# Fitting a helical minibinder to a peroxiredoxin

An oily patch on a protein offers few charges to steer a partner into place. A binder has to cover it with side chains of suitable shape while leaving its own polar groups water or something to bond with. That was the problem posed by this site on a peroxiredoxin from Pseudomonadota, where aliphatic and aromatic residues lay among a few polar ones.

The target sequence: MSNITKVLTTGKTRTTGTIGNNGAIFAGAHDGKLDIHLTAPGNPAIAEYNFGAVEAHPTAEQLFAGAWSACYSGAVGIVAKQMKVALPADTAVEIEVDLGMGGSDYYIQARITLTARGIDPEVADAIAHGADAICPYSKAVKGNIDVVLTTVTA

The starting binder, 66 residues forming two helices joined by a loop: MSIEDIEWLINEAKAALKVLRGFLEEVRKNGGKGILSEEKLENMIKTLEEVKEEYEEELKAKKASS

Structure prediction before any mutation:
């Protein structure tokens, strides 16, 4: 799957809510401005300054996974609407972004999980792959990082 | 896709570009080290600019036909 032989850290996010009702957790347009000061994992000198979280600061992996998850969730909603499929209210998207080592180089890899309980597995797969085909984040990473896409319907 | 869906995808592409450009700036400050290499980030940004343009063209065509 990827060049990673040792995973150093994983950023995981889970997006839920009314995916099928209004397309995404971040409904509506926004101006696209983002002002984030990122921290490096394990660097306490800069870790504390920009987010009021229980933890010091989100990692780059967590931020990337979160942004991607929000985008992908909206794409799921668009595709489900196109296919005239009603998604369960508890539909969820989870994205995990691993930072790892292969030799002396750093790599990332990702896992996307769409949970759509009670949906026919073939339909859920079609939705997940359709979302992957239109999500700007998914299109941007294609050919650049390894991604595993999974659906859960039970 | 509806006009609203295409507009949403364009806005998401714009937001994604800001995120990736932010990562690229941080990687450059950190001597080329980060979540993704400088080269991969540059490649992803280029691809995403093309994706945004494609959806903008789709929007224009759909508005012209409505």
């Amino acid at each position: 799957m990827s060049n990673i032989t040792k995973v150093l850290t994983t950023g995981k996010t889970r997006t839920t809510g009314t995916i099928g009702n209004n397309g995404a957790i971040f409904a509506g347009a926004h101006d696209g401005k983002l002002d984030i000061h990122l921290t490096a994992p394990g660097n306490p000198a800069i870790a504390e300054y920009n987010f009021g979280a229980v933890e010091a600061h989100p990692t780059a992996e967590q931020l990337f996974a979160g942004a991607w998850s929000a985008c992908y969730s909206g794409a799921v909603g668009i595709v489900a609407k196109q296919m005239k499929v009603a998604l369960p209210a508890d539909t969820a998207v989870e994205i995990e972004v691993d930072l790892g080592m292969g030799g002396s180089d750093y790599y990332i890899q990702a896992r996307i999980t769409l949970t759509a309980r009670g949906i026919d597995p073939e339909v859920a797969d079609a939705i997940a792959h359709g979302a992957d085909a239109i999500c700007p984040y998914s299109k941007a990473v294609k050919g650049n990082i390894d991604v595993v896409l999974t659906t859960v319907t039970a | 896709m509806s006009i609203e869906d295409i507009e949403w995808l364009i806005n998401e592409a714009k937001a994604a570009l800001k995120v990736l450009r932010g990562f690229l700036e941080e990687v450059r400050k950190n001597g080329g080290k980060g979540i993704l290499s400088e080269e991969k980030l540059e490649n992803m940004i280029k691809t995403l600019e093309e994706v945004k343009e494609e959806y903008e063209e789709e929007l224009k065509a759909k508005k012209a036909s409505s």

Every structure and outcome here was computed, with binding judged from models of the complex and never measured. Each round edited the best design so far, the parent sequence, and was compared with it.

## The two helices and the loop between them

Round one put alanine in place of Val19, in the binder's first helix, and computed binding went down sharply. The valine had only grazed the target's Tyr137, yet the variant could not be placed reliably on the target. So faint a contact hardly explained the loss, though the valine may have supported the binder's own fold.

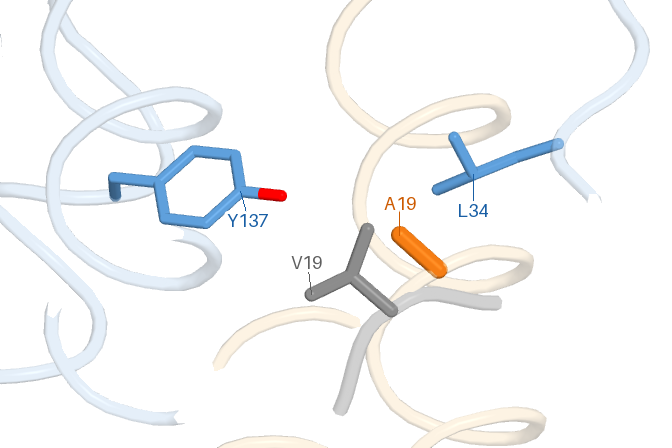
Alanine in place of Val19 near the target's Leu34 and Tyr137, with the old side chain gray, the new one orange and target residues blue. Throughout, dashed lines are the polar contacts of just the one model drawn; the text goes by what most predictions agree on, which may be fewer bonds.

In round two, valine in place of Ile35 was predicted to destabilize the complex. From the binder's loop, isoleucine had rested against the target's Ala60, Glu61 and Phe64. Valine is just one carbon shorter, but the model no longer settled on a dependable arrangement, which suggested that the loop needed the extra reach.

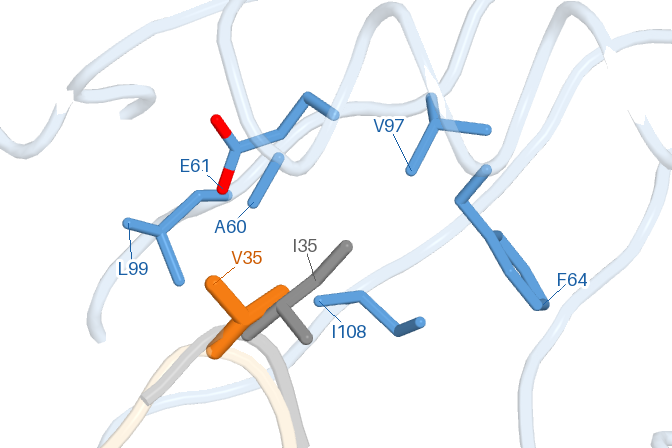
Valine in place of Ile35, with the target's Ala60, Glu61, Phe64 and Ile108.

With histidine in place of Lys40, in the second helix, predicted affinity decreased in round three. Lysine had donated a hydrogen bond to the backbone of the target's Asn144. The variant's position was uncertain, but a short, stiff histidine would probably struggle to span the same distance.

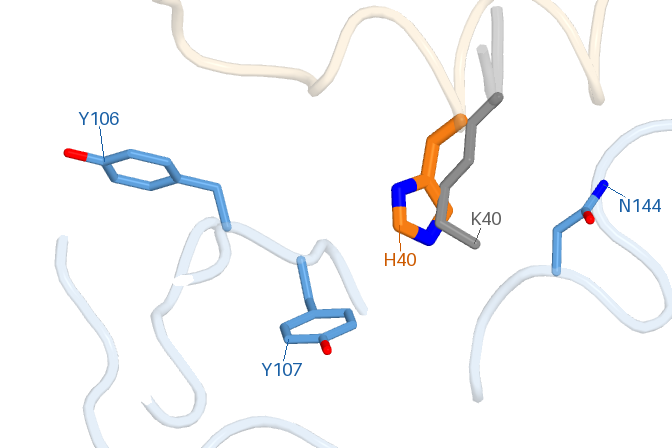
Histidine in place of Lys40, with the target's Tyr106, Tyr107 and Asn144.

Round four put isoleucine in place of Leu17, and computed binding went up. Neither side chain kept in touch with the target from this spot on the first helix, so contacts offered no explanation; an effect on the binder's internal packing was one possibility. Ile17 joined the parent sequence.

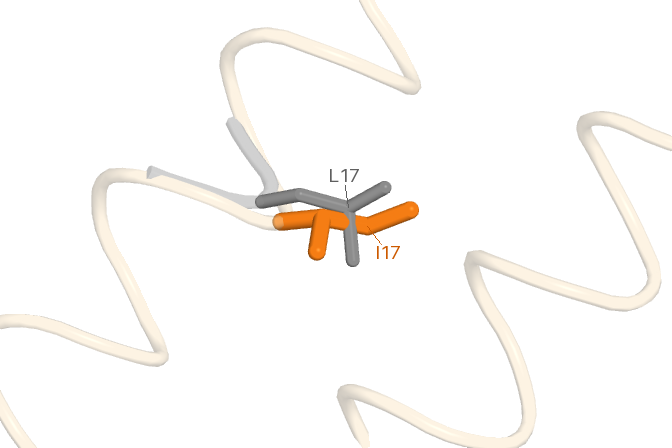
Isoleucine in place of Leu17, with no target residue near enough to draw.

Glutamine in place of Tyr55 gave a lower predicted affinity in round five. Late in the second helix, tyrosine had formed a hydrogen bond to the backbone of the target's Ile134. Glutamine made no lasting contact, and the binder's Leu9 also lost Ile134. Being able to donate a hydrogen bond was apparently not enough without the long, rigid ring to position it.

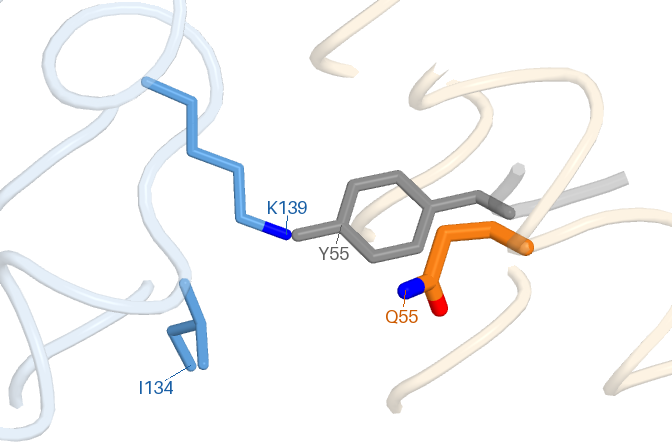
Glutamine in place of Tyr55, with the target's Ile134 and Lys139.

Round six set tyrosine in place of Ile35, and predicted affinity decreased steeply. The ring kept the target's Ala60, Phe64 and Ile108 and added its Glu61 and Val97, while the binder's Leu9 came away from Ile134. With both a smaller and a larger residue faring worse, this loop position seemed to need a close fit in size and shape.

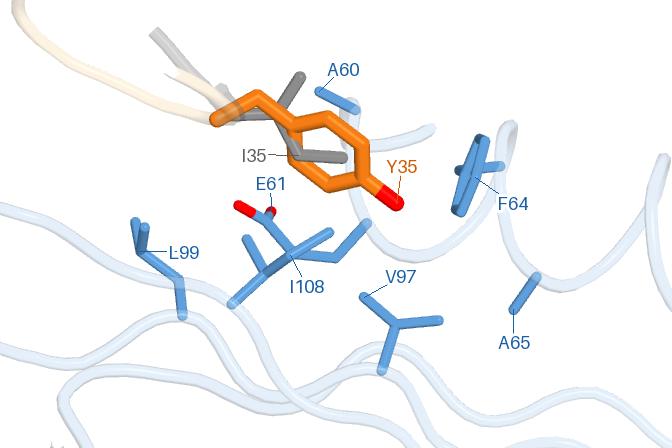
Tyrosine in place of Ile35, with the target's Ala60, Glu61, Phe64, Val97 and Ile108.

## Along the first helix

Leucine in place of Glu12 sent computed binding down in round seven. Glutamate had lain against the target's Cys71, and leucine touched both that residue and Pro136. Elsewhere the binder's Val19, Leu36 and Val51 gained nonpolar contacts, but its Trp8 lost Cys71. The added oily surface brought no net benefit, for reasons the contacts left unclear.

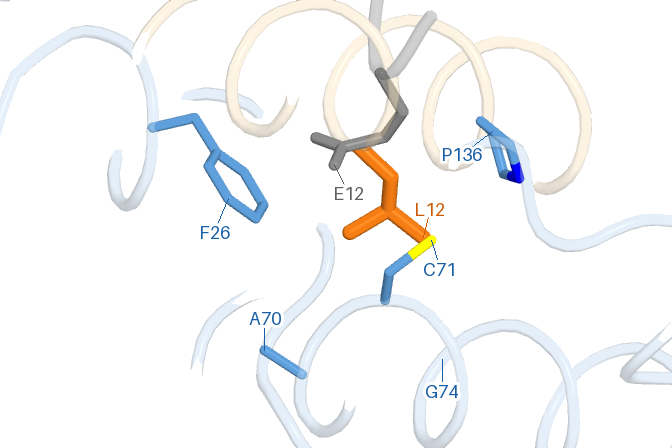
Leucine in place of Glu12, with the target's Phe26, Cys71 and Pro136.

Round eight combined glutamate in place of Leu9 with tryptophan in place of Ala16, and the pair was predicted to destabilize the complex severely. Leu9 had nestled among the target's Ile78, Ile134 and Pro136, and Ala16 against its Tyr137. No trustworthy binding geometry emerged. A charge in an oily pocket or a large ring in a tight space could each have been responsible.

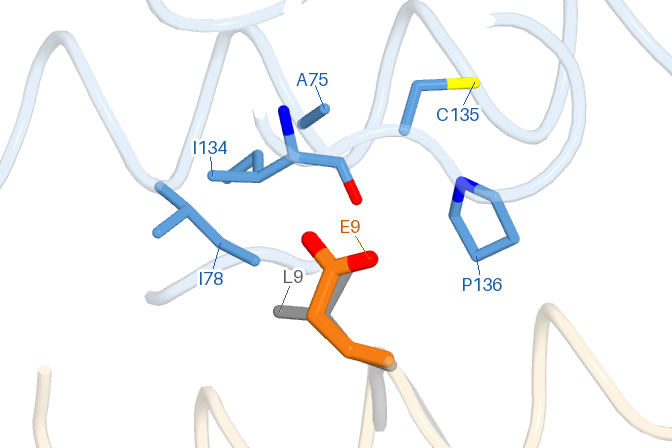
Glutamate in place of Leu9, with the variant laid onto the earlier design's pose beside the target's Ile78, Ile134 and Pro136.

In round nine, serine in place of the binder's Glu26 left predicted affinity about the same. Neither residue engaged the target consistently, so the charge seemed dispensable. The parent sequence kept its glutamate.

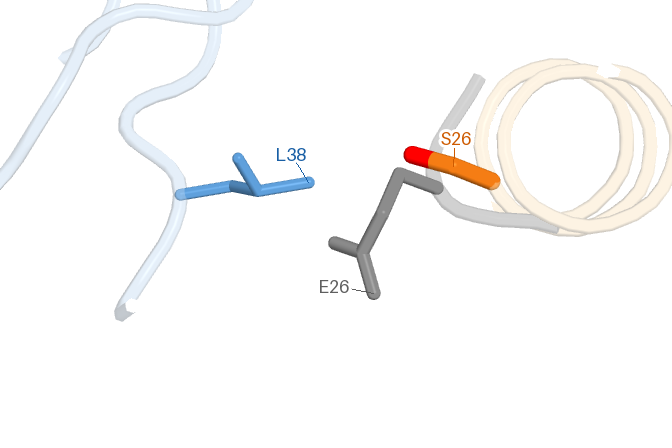
Serine in place of the binder's Glu26, with the target's Leu38.

With valine in place of Met1, predicted affinity was lower in round ten. At the binder's amino terminus, methionine had leaned on the target's Ile78, whereas valine met the polar Gln82. The binder's Phe23 also lost the target's Leu63. The longer, flexible side chain was probably better able to cover Ile78.

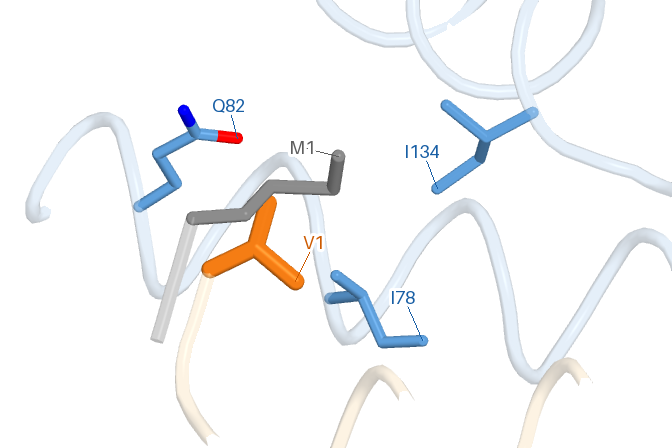
Valine in place of Met1, with the target's Ile78, Gln82 and Ile134.

## Facing the target's Lys139 and Cys71

Round eleven put threonine in place of Val51, and computed binding scarcely moved. The two are nearly the same shape, and both lay against the target's Lys139 from the second helix, although the binder's Phe23 lost the target's Leu63. A hydroxyl seemed tolerable beside lysine, but the edit was not carried forward.

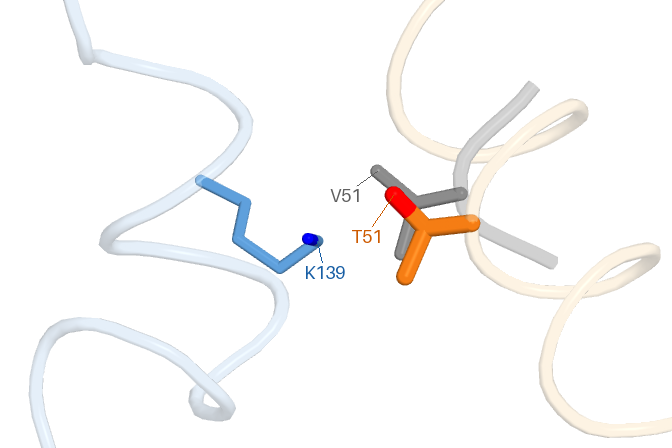
Threonine in place of Val51, with the target's Lys139.

Phenylalanine in place of Trp8 and alanine in place of Val27, made together in round twelve, were predicted to stabilize the complex. The smaller ring stayed on the target's Gly74 and Ile78 and gave up Cys71, while binder position 27 stayed clear of the target before and after. The binder's Phe23 gained the target's Leu38, and its Val51 gained Pro136. The helices may have seated better, though neither edit could be credited alone. Both entered the parent sequence.

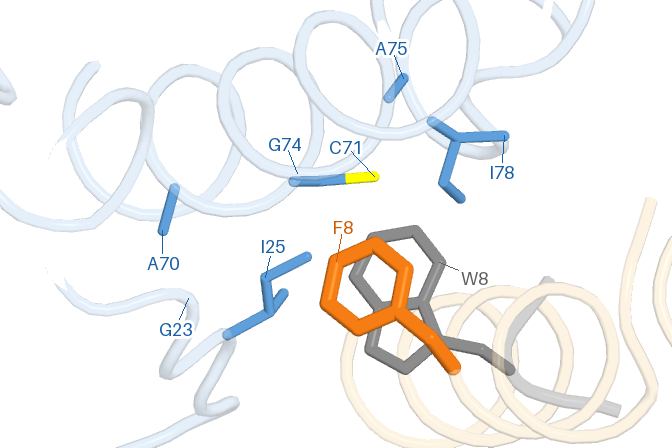
Phenylalanine in place of Trp8, with the target's Cys71, Gly74 and Ile78.

In round thirteen, tryptophan in place of Glu12 decreased predicted affinity. The ring spread beyond the target's Cys71 to its Leu38, Ala40, Pro41 and Ala70, and the binder shifted. Binder residues Ala15, Val19 and Leu36 found new partners, while Phe23 lost the target's Leu38. As with leucine, a wider footprint did not pay, perhaps because glutamate's charge suited this position.

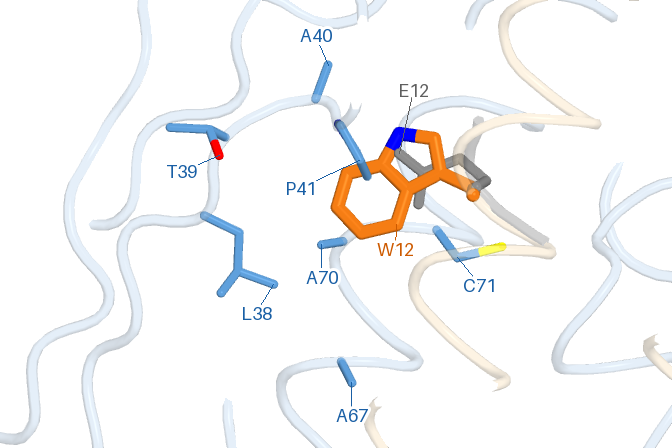
Tryptophan in place of Glu12, with the target's Leu38, Ala40, Pro41, Ala70 and Cys71.

Round fourteen paired tryptophan in place of Phe8 with aspartate in place of Thr47, and computed binding went far down. The restored tryptophan kept the target's Gly74 and Ile78 and reached its Ile25, Phe26 and Cys71. In the second helix, aspartate lost threonine's contact with the target's Ala140, and the binder's Val51 lost Pro136. A carboxylate was plausibly a poor neighbor for that nonpolar surface, but the tryptophan may have shared the blame.

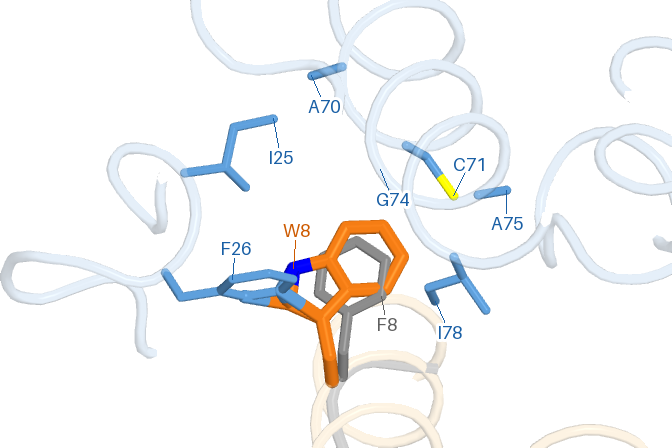
Tryptophan in place of Phe8, with the target's Ile25, Phe26, Cys71, Gly74 and Ile78.

## From the target's Lys81 to its Ala60

Glutamate in place of Asp5 and phenylalanine in place of Leu20 left predicted affinity essentially level in round fifteen. The longer acid preserved both the salt bridge to the target's Lys81 and the contact with Ile78. Phenylalanine stayed on the target's Phe64 and added Tyr137. The binder's Ile35 gained Ile108, and its Met44 traded Phe64 for Val141 and Asn144. Both edits conserved the chemistry of their first-helix positions, and neither was kept.

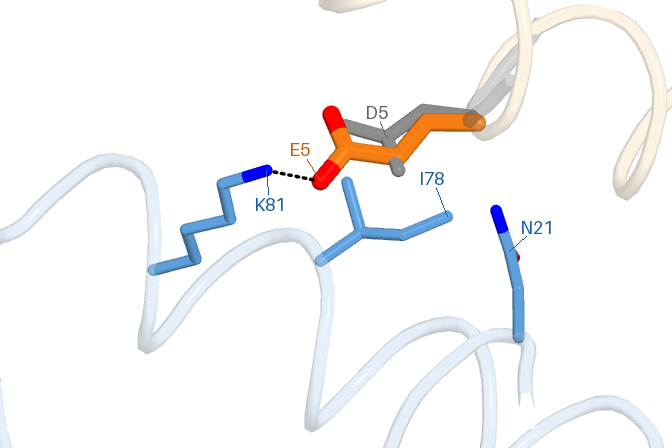
Glutamate in place of Asp5, with the target's Asn21, Ile78 and Lys81.

In round sixteen, histidine in place of Glu12 together with leucine in place of Asn30 was predicted to destabilize the complex. Histidine added the target's Phe26 and Ala70 to Cys71, while binder position 30 remained out of contact. This fitted the earlier replacements of Glu12, although the leucine's share was unknown.

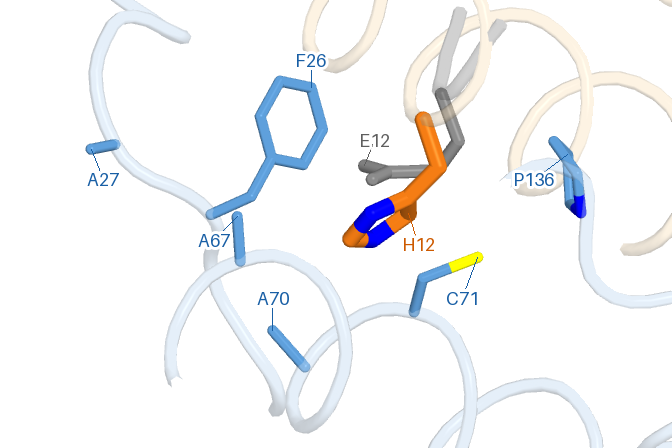
Histidine in place of Glu12, with the target's Phe26, Ala70 and Cys71.

Round seventeen brought alanine in place of the binder's Glu26 and isoleucine in place of Thr47, with little change in computed binding. Alanine dropped a contact that glutamate made with the target's Leu38 in this parent sequence. Isoleucine, branched like threonine, stayed on the target's Ala140, which suggested that the hydroxyl was not essential. The parent sequence stood.

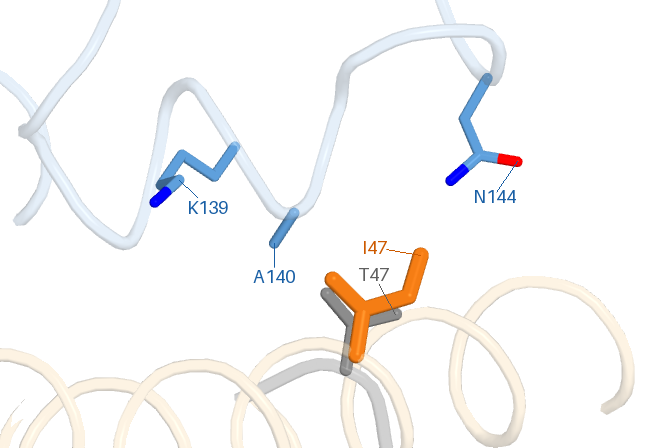
Isoleucine in place of Thr47, with the target's Lys139, Ala140 and Asn144.

With phenylalanine in place of Gly34, predicted affinity increased in round eighteen. Glycine, lacking a side chain, had made no persistent contact from the loop, whereas the new ring lay against the target's Ala60. It probably extended the nonpolar cover begun by the binder's neighboring Ile35. The edit was kept.

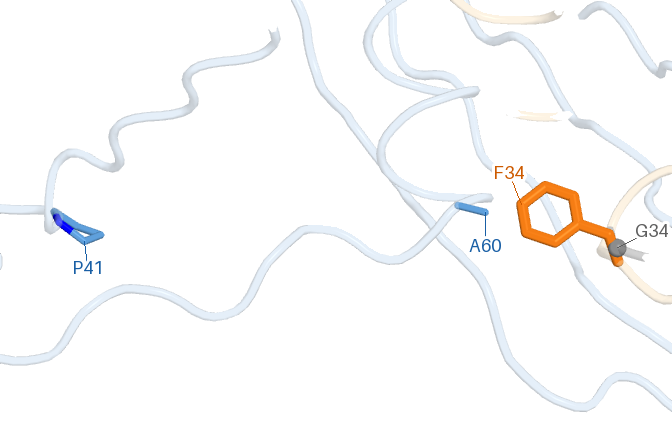
Phenylalanine in place of Gly34, with the target's Pro41 and Ala60.

## The whole interface

That design was the best overall, carrying Phe8, Ile17, Ala27 and Phe34. Its interface was modelled with confidence, and its predicted affinity was far higher than that of the starting binder.

Its sequence: MSIEDIEFLINEAKAAIKVLRGFLEEARKNGGKFILSEEKLENMIKTLEEVKEEYEEELKAKKASS

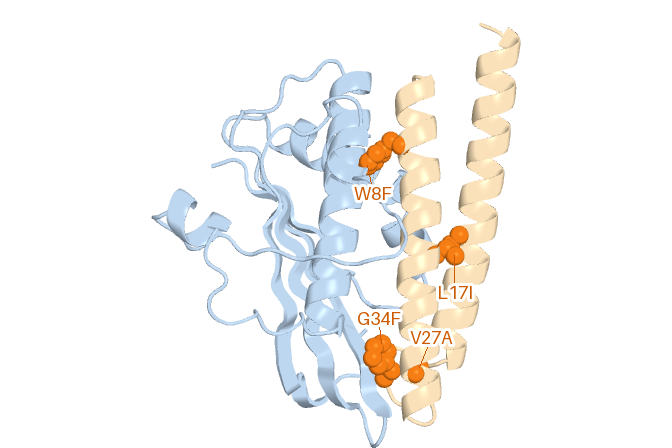
The final complex, with the target pale blue, the binder pale orange and the side chains that differ from the start as orange spheres.

## What this target wants from a binder

The predictions favored a fitted nonpolar face. On the binder's first helix, Met1, Phe8 and Leu9 covered the target's Ile78, the small Ala13 and Ala16 met its Pro136 and Tyr137, and Leu20 and Phe23 lay on its Phe64. The loop did best with an aromatic ring at 34 and isoleucine at 35 over the target's Ala60, with Leu36 against its Ile108. On the second helix, Met44, Thr47, Leu48 and Val51 covered the target's stretch from Pro136 to Val141, and uncharged, branched side chains seemed to suit 47 and 51.

Around that face, the models favored Lys40 and Tyr55, each long enough to hydrogen-bond to the target's backbone, and retained an acid at 5 opposite the target's Lys81. They argued against trimming Val19, resizing Ile35, or swapping Glu12 for a leucine or a ring. Less certainly, since those edits came in pairs, they warned against acids at 9 and 47 and bulk at 16. Touching more of the target was by itself no guide to higher predicted affinity.